Biochemist: The target is a bacterial cupin domain-containing protein: MIDHEENIKSIELRGDSLKNIKKQILIGPKDGFNGYMRMFTIGENGYTPYHTHDWYHVNYVTEGKGILRLGETENKLEKGSIAYVSPGMKHQFINTGKGDLKLLCLVPEKGDSY

The starting minibinder is: GTVTVDVDEYDEPPDDIFDFLAEALRRMEAGEFRSAQEVYDDAIANGMSPAFARFVADYFESGEWR

The predicted pose of the binder on its target:
Amino acid sequence: MIDHEENIKSIELRGDSLKNIKKQILIGPKDGFNGYMRMFTIGENGYTPYHTHDWYHVNYVTEGKGILRLGETENKLEKGSIAYVSPGMKHQFINTGKGDLKLLCLVPEKGDSY
Amino acid sequence: GTVTVDVDEYDEPPDDIFDFLAEALRRMEAGEFRSAQEVYDDAIANGMSPAFARFVADYFESGEWR
Repeated sequence: MIDHEENIKSIELRGDSLKNIKKQILIGPKDGFNGYMRMFTIGENGYTPYHTHDWYHVNYVTEGKGILRLGETENKLEKGSIAYVSPGMKHQFINTGKGDLKLLCLVPEKGDSY
Repeated sequence: GTVTVDVDEYDEPPDDIFDFLAEALRRMEAGEFRSAQEVYDDAIANGMSPAFARFVADYFESGEWR
């Protein structure tokens, strides 16, 4: 399979604990990948929840500037920033720049054990 | 338009629902569905909950996907 992110529909997320988030599933199990490669687009003043979950994720920042709260530390993000978020680690992505903060997010396929 | 999913009813929304929804949107734009009932039935067949299947069917009926 080969494609381009512009061909993948973005889905807006709404909720009390997040702001200005769009999500795309770029690659997933339907393509033979044992997990999901997702793109998050965080608009100006946007943020993801400050939360934990039982699986890891790997991130690569493709565009923009921001902060990753990781446990008790705040870490600057810019294009090219990489992160590994361990299972159970409390974390939040925050857009502190102008324009979008875009980041890839790779996760294992959690749902196959339900 | 852009579909909006309310995530407050999930602790962590599973990625398979977003994967399904993105494909369903592509199929709507390609003219592959004739009715909201067909959208609902397809979502159920793909393992979506009745509530989410209704949401996708209602989005089709709204015409906002155009």

Structural biologist: All structures here are computed, so every effect on binding is a prediction, not a measurement.

Biochemist: Does Glu23Val, in the binder's first helix, improve predicted affinity?

Structural biologist: Glu23 has no lasting target contact. Yes, predicted affinity improves, and this becomes the working design. Val23 rests against target Tyr36, whose ring probably suits a nonpolar neighbor. The binder also shifts, adding backbone hydrogen bonds to target Ser10 while losing some packing elsewhere.

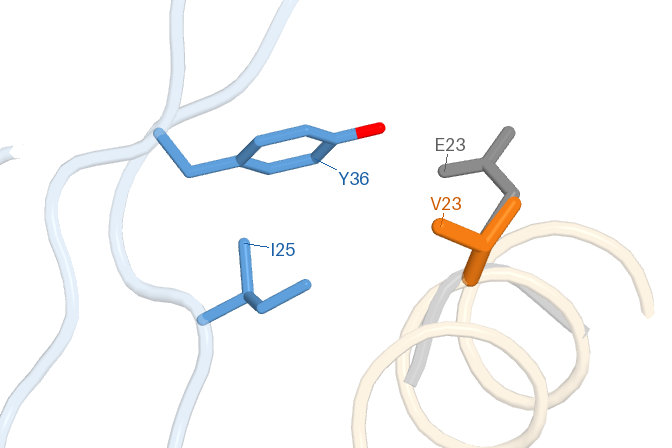
Glu23Val near target Ile25 and Tyr36, with the old binder overlaid on the new pose; old side chains are gray, new ones orange and target residues blue. The close-ups each come from a single predicted structure, whose polar contacts are dashed; a bond that most other predictions lack is treated as absent in the text.

Biochemist: True or false: Val7Gln is predicted to bind less tightly than the working design.

Structural biologist: Val7, just past the binder's strand, touches target Leu13 and forms a backbone hydrogen bond with Arg14. True, predicted binding is weaker. Gln7 keeps neither contact and the binder docks differently, suggesting that nonpolar packing helps anchor this loop.

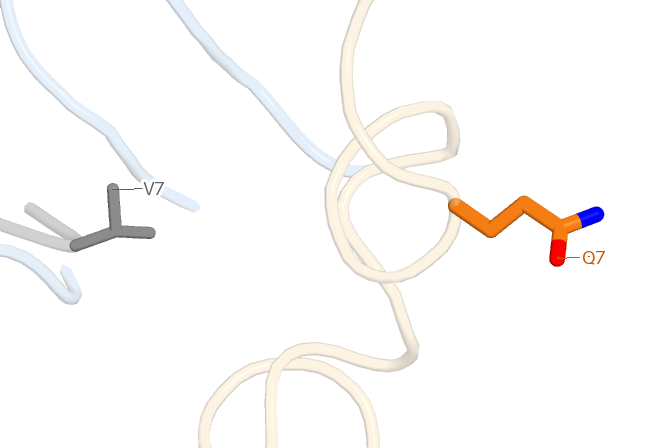
Val7Gln, with the old binder overlaid on the new pose.

Biochemist: Does Phe18Val with Glu29Leu strengthen modelled binding?

Structural biologist: In the first helix, Phe18 lies against target Ile11, Lys23, Gln24, Ile25 and Arg38, while Glu29 forms a salt bridge with Lys9. No, modelled binding weakens. Val18 reaches only target Leu13 and Lys23, and Leu29 loses the bridge. Either loss could be responsible.

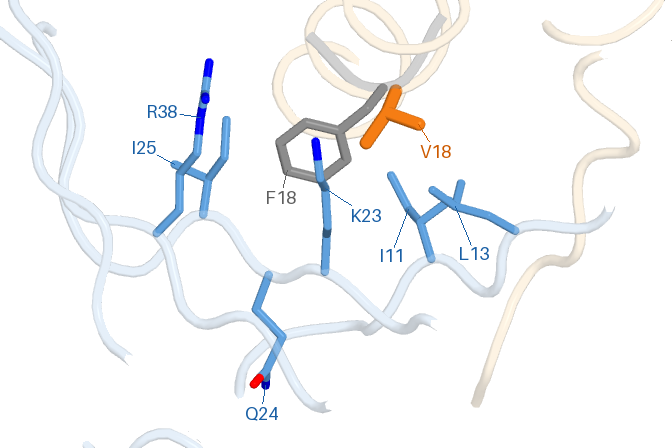
Phe18Val among target Ile11, Leu13, Lys23 and Ile25.

Biochemist: How does Asp8Tyr alter the interaction?

Structural biologist: Loop residue Asp8 touches target Gly15 and hydrogen-bonds to the backbone of target Asp16, despite their like charges. The predicted interaction is greatly diminished, and no reliable pose emerges. Tyrosine may be too bulky to preserve that bond.

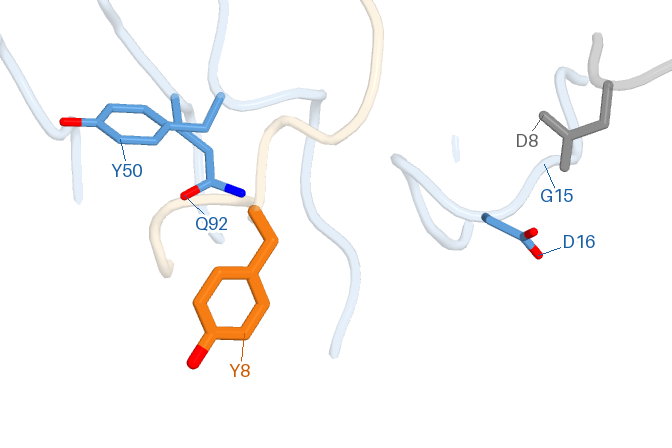
Asp8Tyr overlaid on the earlier pose, near target Gly15 and Asp16.

Biochemist: Is Asp42Ala better, worse or the same?

Structural biologist: Asp42, in the second helix, makes no consistent target contact. The prediction is better, so the working design keeps the change. Ala42 makes no contact either, leaving the gain unexplained by the interface, though alanine generally favors helices.

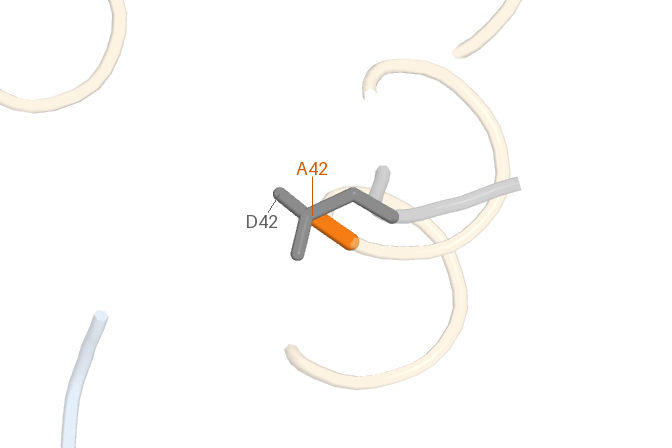
Asp42Ala, with no target residue close enough to draw.

Biochemist: Tell me whether Arg66Tyr improves computed affinity.

Structural biologist: Arg66, the binder's C-terminal residue, only grazes target Lys9. No, predicted affinity drops sharply, and the binder's placement becomes uncertain. So faint a contact doesn't explain that.

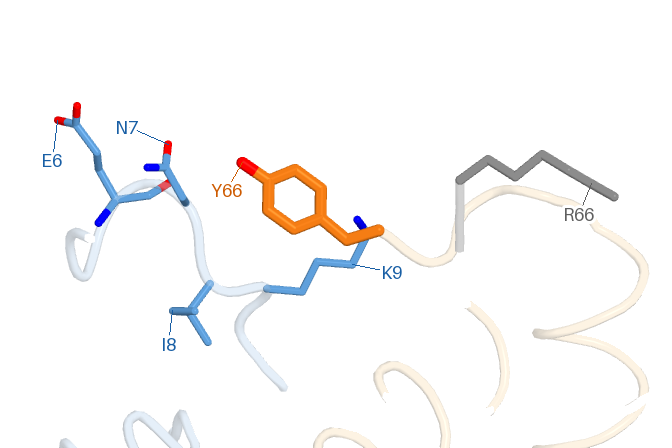
Arg66Tyr overlaid on the earlier pose, near target Glu6, Asn7, Ile8 and Lys9.

Biochemist: True or false: Phe18Gln is expected to bind less tightly.

Structural biologist: Phe18 spans the target patch around Ile11 and Ile25. True, it is predicted to bind far less tightly, with no dependable pose. A flexible, polar amide probably cannot replace a broad ring against that largely nonpolar surface.

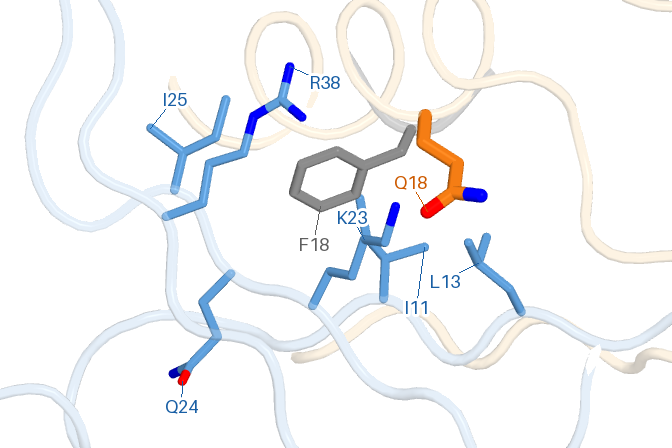
Phe18Gln overlaid on the earlier pose, among target Ile11, Lys23, Ile25 and Arg38.

Biochemist: Does Phe18Ile with Leu25Phe strengthen predicted binding?

Structural biologist: Phe18 covers that same patch, and Leu25, farther along the helix, also touches target Ile11. No, computed binding gets much weaker, without a convincing pose. Both positions stay hydrophobic, so shape seems to matter, although neither change can be singled out.

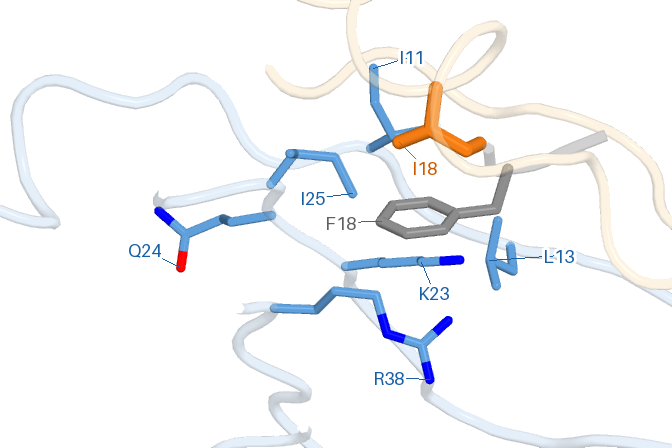
Phe18Ile near target Ile11, Leu13 and Ile25.

Biochemist: What does Arg26Ile do to the interaction?

Structural biologist: Arg26, in the first helix, leans on target Ile25, hydrogen-bonds to the backbone of Ile25 and Leu26, and pairs with Asp31. The predicted interaction is essentially unaltered, so the working design keeps arginine. Ile26 sits against target Ile25 and Lys30, while binder Phe20, Val23 and Asn46 lose target Tyr114. Nonpolar packing may offset the losses.

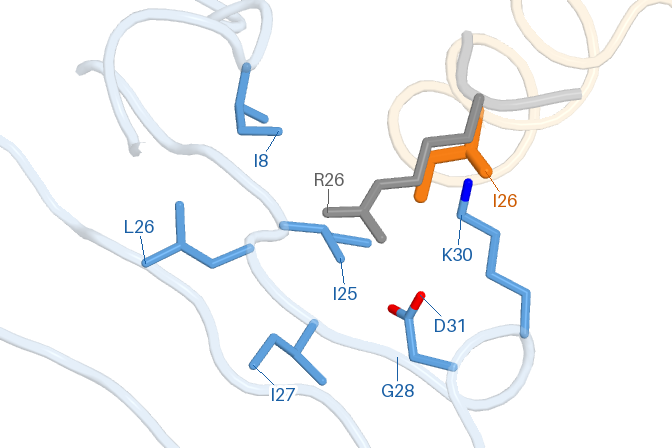
Arg26Ile beside target Ile25, Leu26, Lys30 and Asp31.

Biochemist: Is Thr4Glu better, worse or the same?

Structural biologist: Thr4, on the binder's strand, touches target Glu12 and Arg14 and hydrogen-bonds to the former. Worse, by prediction. Glu4 gains a salt bridge with Arg14 but trades the hydrogen bond for a like charge beside Glu12, which likely costs more.

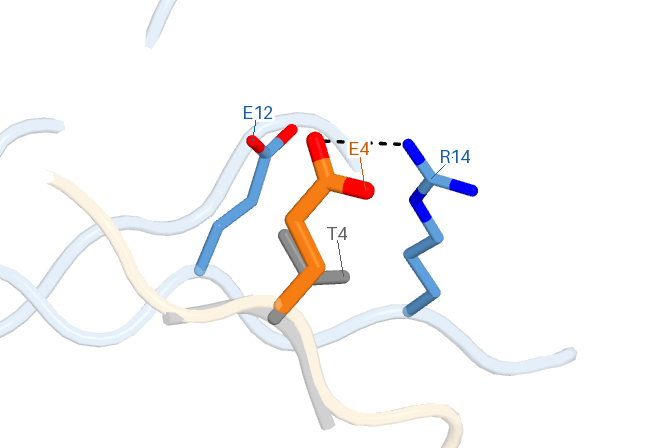
Thr4Glu beside target Glu12 and Arg14.

Biochemist: Does predicted affinity improve with Phe18Gly and Phe20Asn together?

Structural biologist: Phe18 covers the target's Ile11 and Ile25 patch, and nearby Phe20 meets target Tyr114. No, modelled affinity falls steeply. Gly18 hardly reaches the target and Asn20 loses touch. New polar contacts elsewhere apparently cannot compensate for removing both rings, and glycine may also loosen the helix.

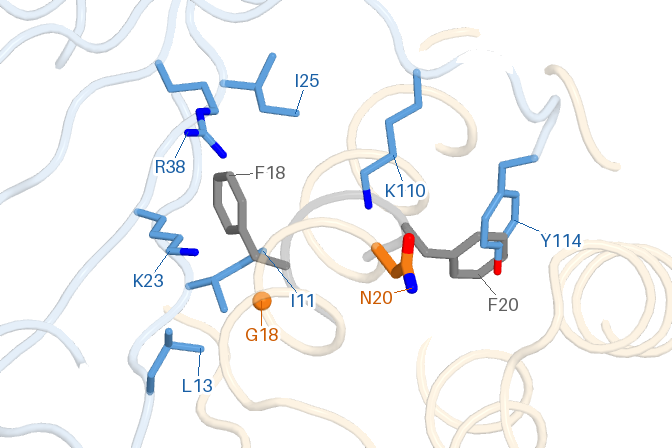
Phe18Gly and Phe20Asn, with target Ile11, Lys23, Ile25 and Tyr114.

Biochemist: True or false: Phe20Arg with Arg26Leu is computed to bind less tightly.

Structural biologist: Phe20 touches target Tyr114, and Arg26 holds target Ile25, Leu26 and Asp31. True, predicted binding is far weaker, with no trustworthy pose. The tolerance for isoleucine at 26 casts suspicion on Phe20Arg, but leucine could behave differently.

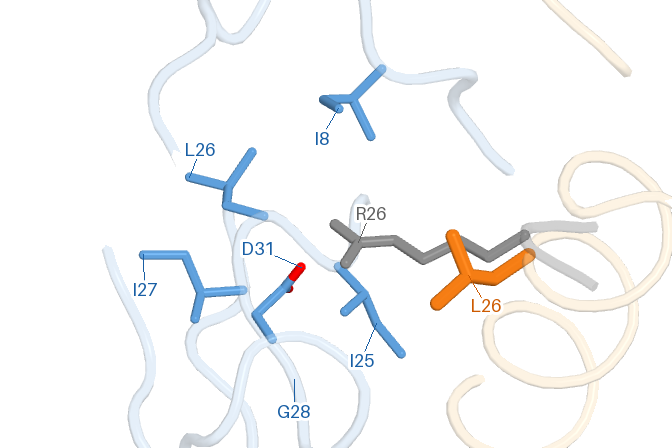
Arg26Leu overlaid on the earlier pose, near target Ile25, Leu26 and Asp31.

Biochemist: Does Val5Asn with Arg27Glu strengthen modelled binding?

Structural biologist: Val5, in the strand, makes backbone hydrogen bonds with target Glu12 and Arg14, while Arg27, in the first helix, brushes target Lys30. No, expected binding weakens. The binder docks differently, and neither new residue holds a contact. Asparagine's poorer fit in strands may contribute, as may the charge reversal.

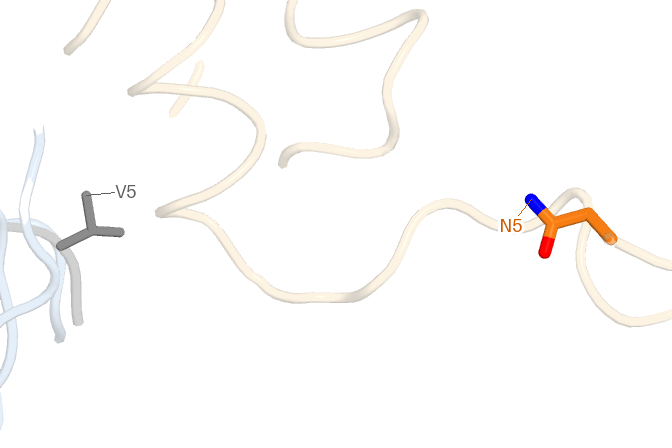
Val5Asn, with the old binder overlaid on the new pose.

Biochemist: How does Asp19Gln with Gly31Asn alter the interaction?

Structural biologist: Asp19, in the first helix, forms a salt bridge with target Arg38, and loop residue Gly31 has no stable contact. The predicted interaction is enhanced, and both changes join the working design. Gln19 hydrogen-bonds to Arg38 and reaches target Tyr36 and Tyr114, while binder Asp15 picks up a bridge to Arg38. Glutamine's reach plausibly helps, but Asn31, though still out of contact, could contribute.

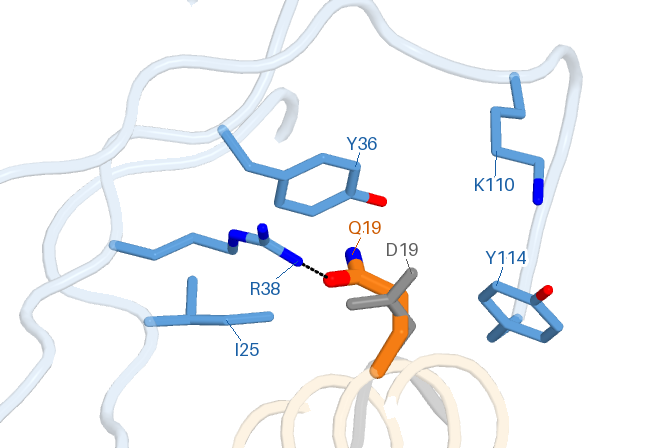
Asp19Gln near target Tyr36, Arg38 and Tyr114.

Biochemist: Is Asp11Gly better, worse or the same?

Structural biologist: Asp11, in the loop before the first helix, has no persistent target contact. The prediction is worse. Gly11 has none either, but the binder shifts and loses its backbone bonds to target Ser10. Added loop flexibility may be responsible.

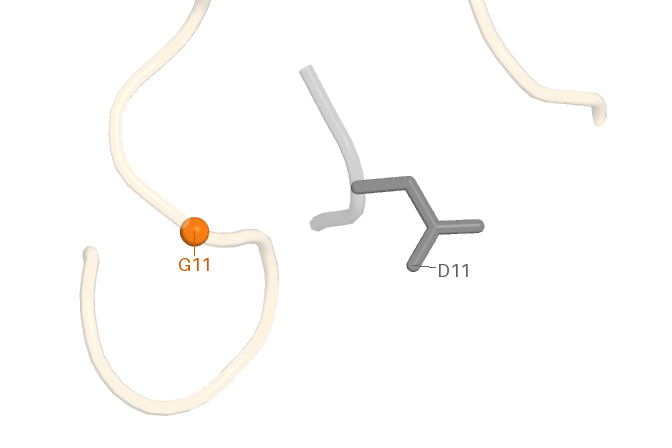
Asp11Gly, with the old binder overlaid on the new pose.

Biochemist: Tell me whether Ile17Ala with Glu64Gln improves computed affinity.

Structural biologist: Ile17, in the first helix, makes no regular target contact, and Glu64, near the C-terminus, skims target Lys9. No, predicted affinity drops greatly. Neither replacement engages the target, and the binder moves, losing its bonds to target Ser10. Ile17 might support the binder's fold, but the contacts leave the cause open.

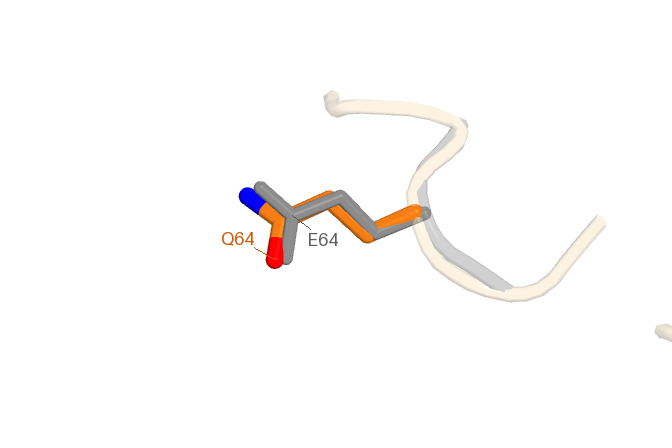
Glu64Gln, with the old binder overlaid on the new pose.

Biochemist: True or false: Asp15Ser is predicted to bind less tightly.

Structural biologist: Asp15, early in the first helix, forms salt bridges with target Lys23 and Arg38. True, modelled binding is much weaker. The binder shifts, and Ser15 meets target Asp112 instead. A neutral hydroxyl presumably cannot replace a carboxylate between two positive charges.

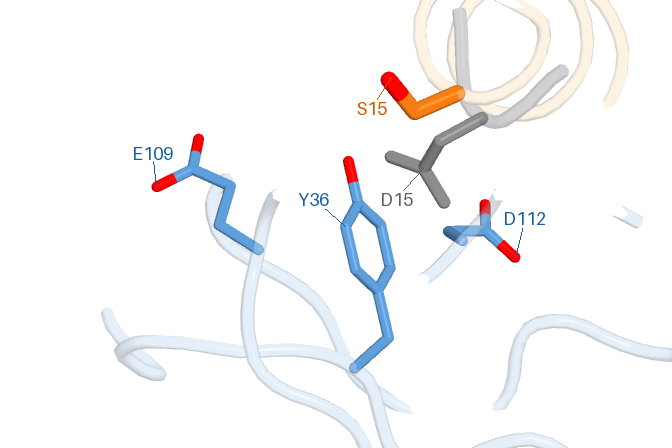
Asp15Ser near target Tyr36, Glu109 and Asp112, with the old binder overlaid on the new pose.

Biochemist: Does Arg34Asp with Val56Ala strengthen expected binding?

Structural biologist: Neither Arg34, in a loop, nor Val56, in the third helix, holds a target contact. No, predicted binding gets far weaker, and no pose is credible. The interface offers no explanation, though the binder's fold may suffer.

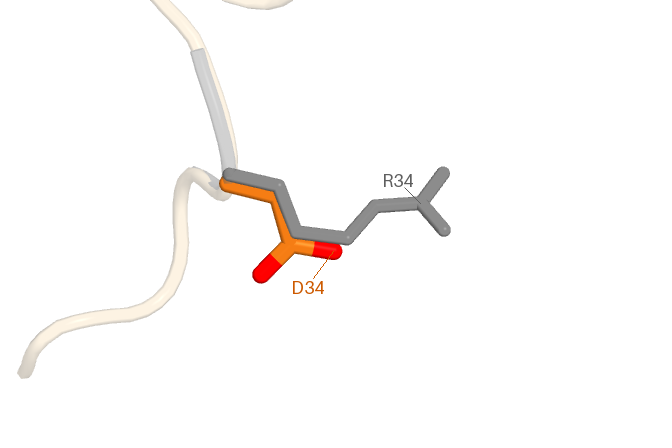
Arg34Asp overlaid on the earlier pose.

Biochemist: Which candidate is best overall?

Structural biologist: The one carrying Glu23Val, Asp42Ala, Asp19Gln and Gly31Asn, predicted to bind far better than the start, with a confidently modelled interface: GTVTVDVDEYDEPPDDIFQFLAVALRRMEANEFRSAQEVYDAAIANGMSPAFARFVADYFESGEWR

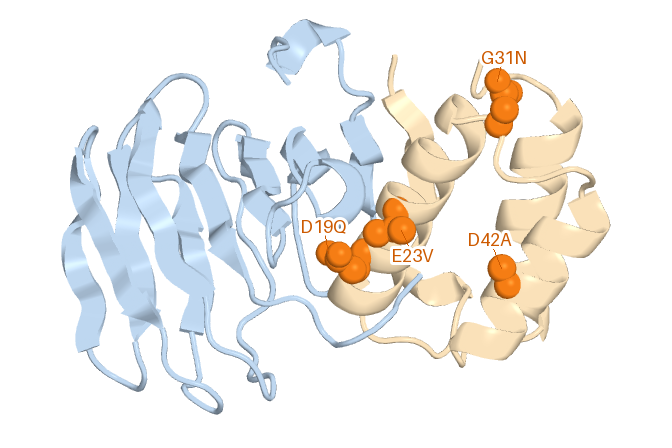
The final complex, with the target pale blue, the binder pale orange and side chains that differ from the start as orange spheres.

Biochemist: What does this target want from a binder?

Structural biologist: The predictions favor an N-terminal segment whose backbone pairs with target Ser10, Glu12 and Arg14. Along it, they favor neutral, hydrogen-bonding Thr4, nonpolar Val7 against target Leu13, and compact Asp8 bonding to the target's backbone.

On the first helix, they favor a carboxylate at 15 for target Lys23 and Arg38, an aromatic ring at 18 over target Ile11 and Ile25, and a small hydrophobe at 23 against target Tyr36. Gln19 and Phe20 beside target Tyr114 also look useful, though neither is changed alone. Position 26 accepts arginine or isoleucine.

They disfavor an acid at 4, glutamine at 7 or 18, tyrosine at 8 or 66, glycine at 11, and losing the charge at 15. Residues with little or no target contact also need care, since changing them can move predicted binding either way.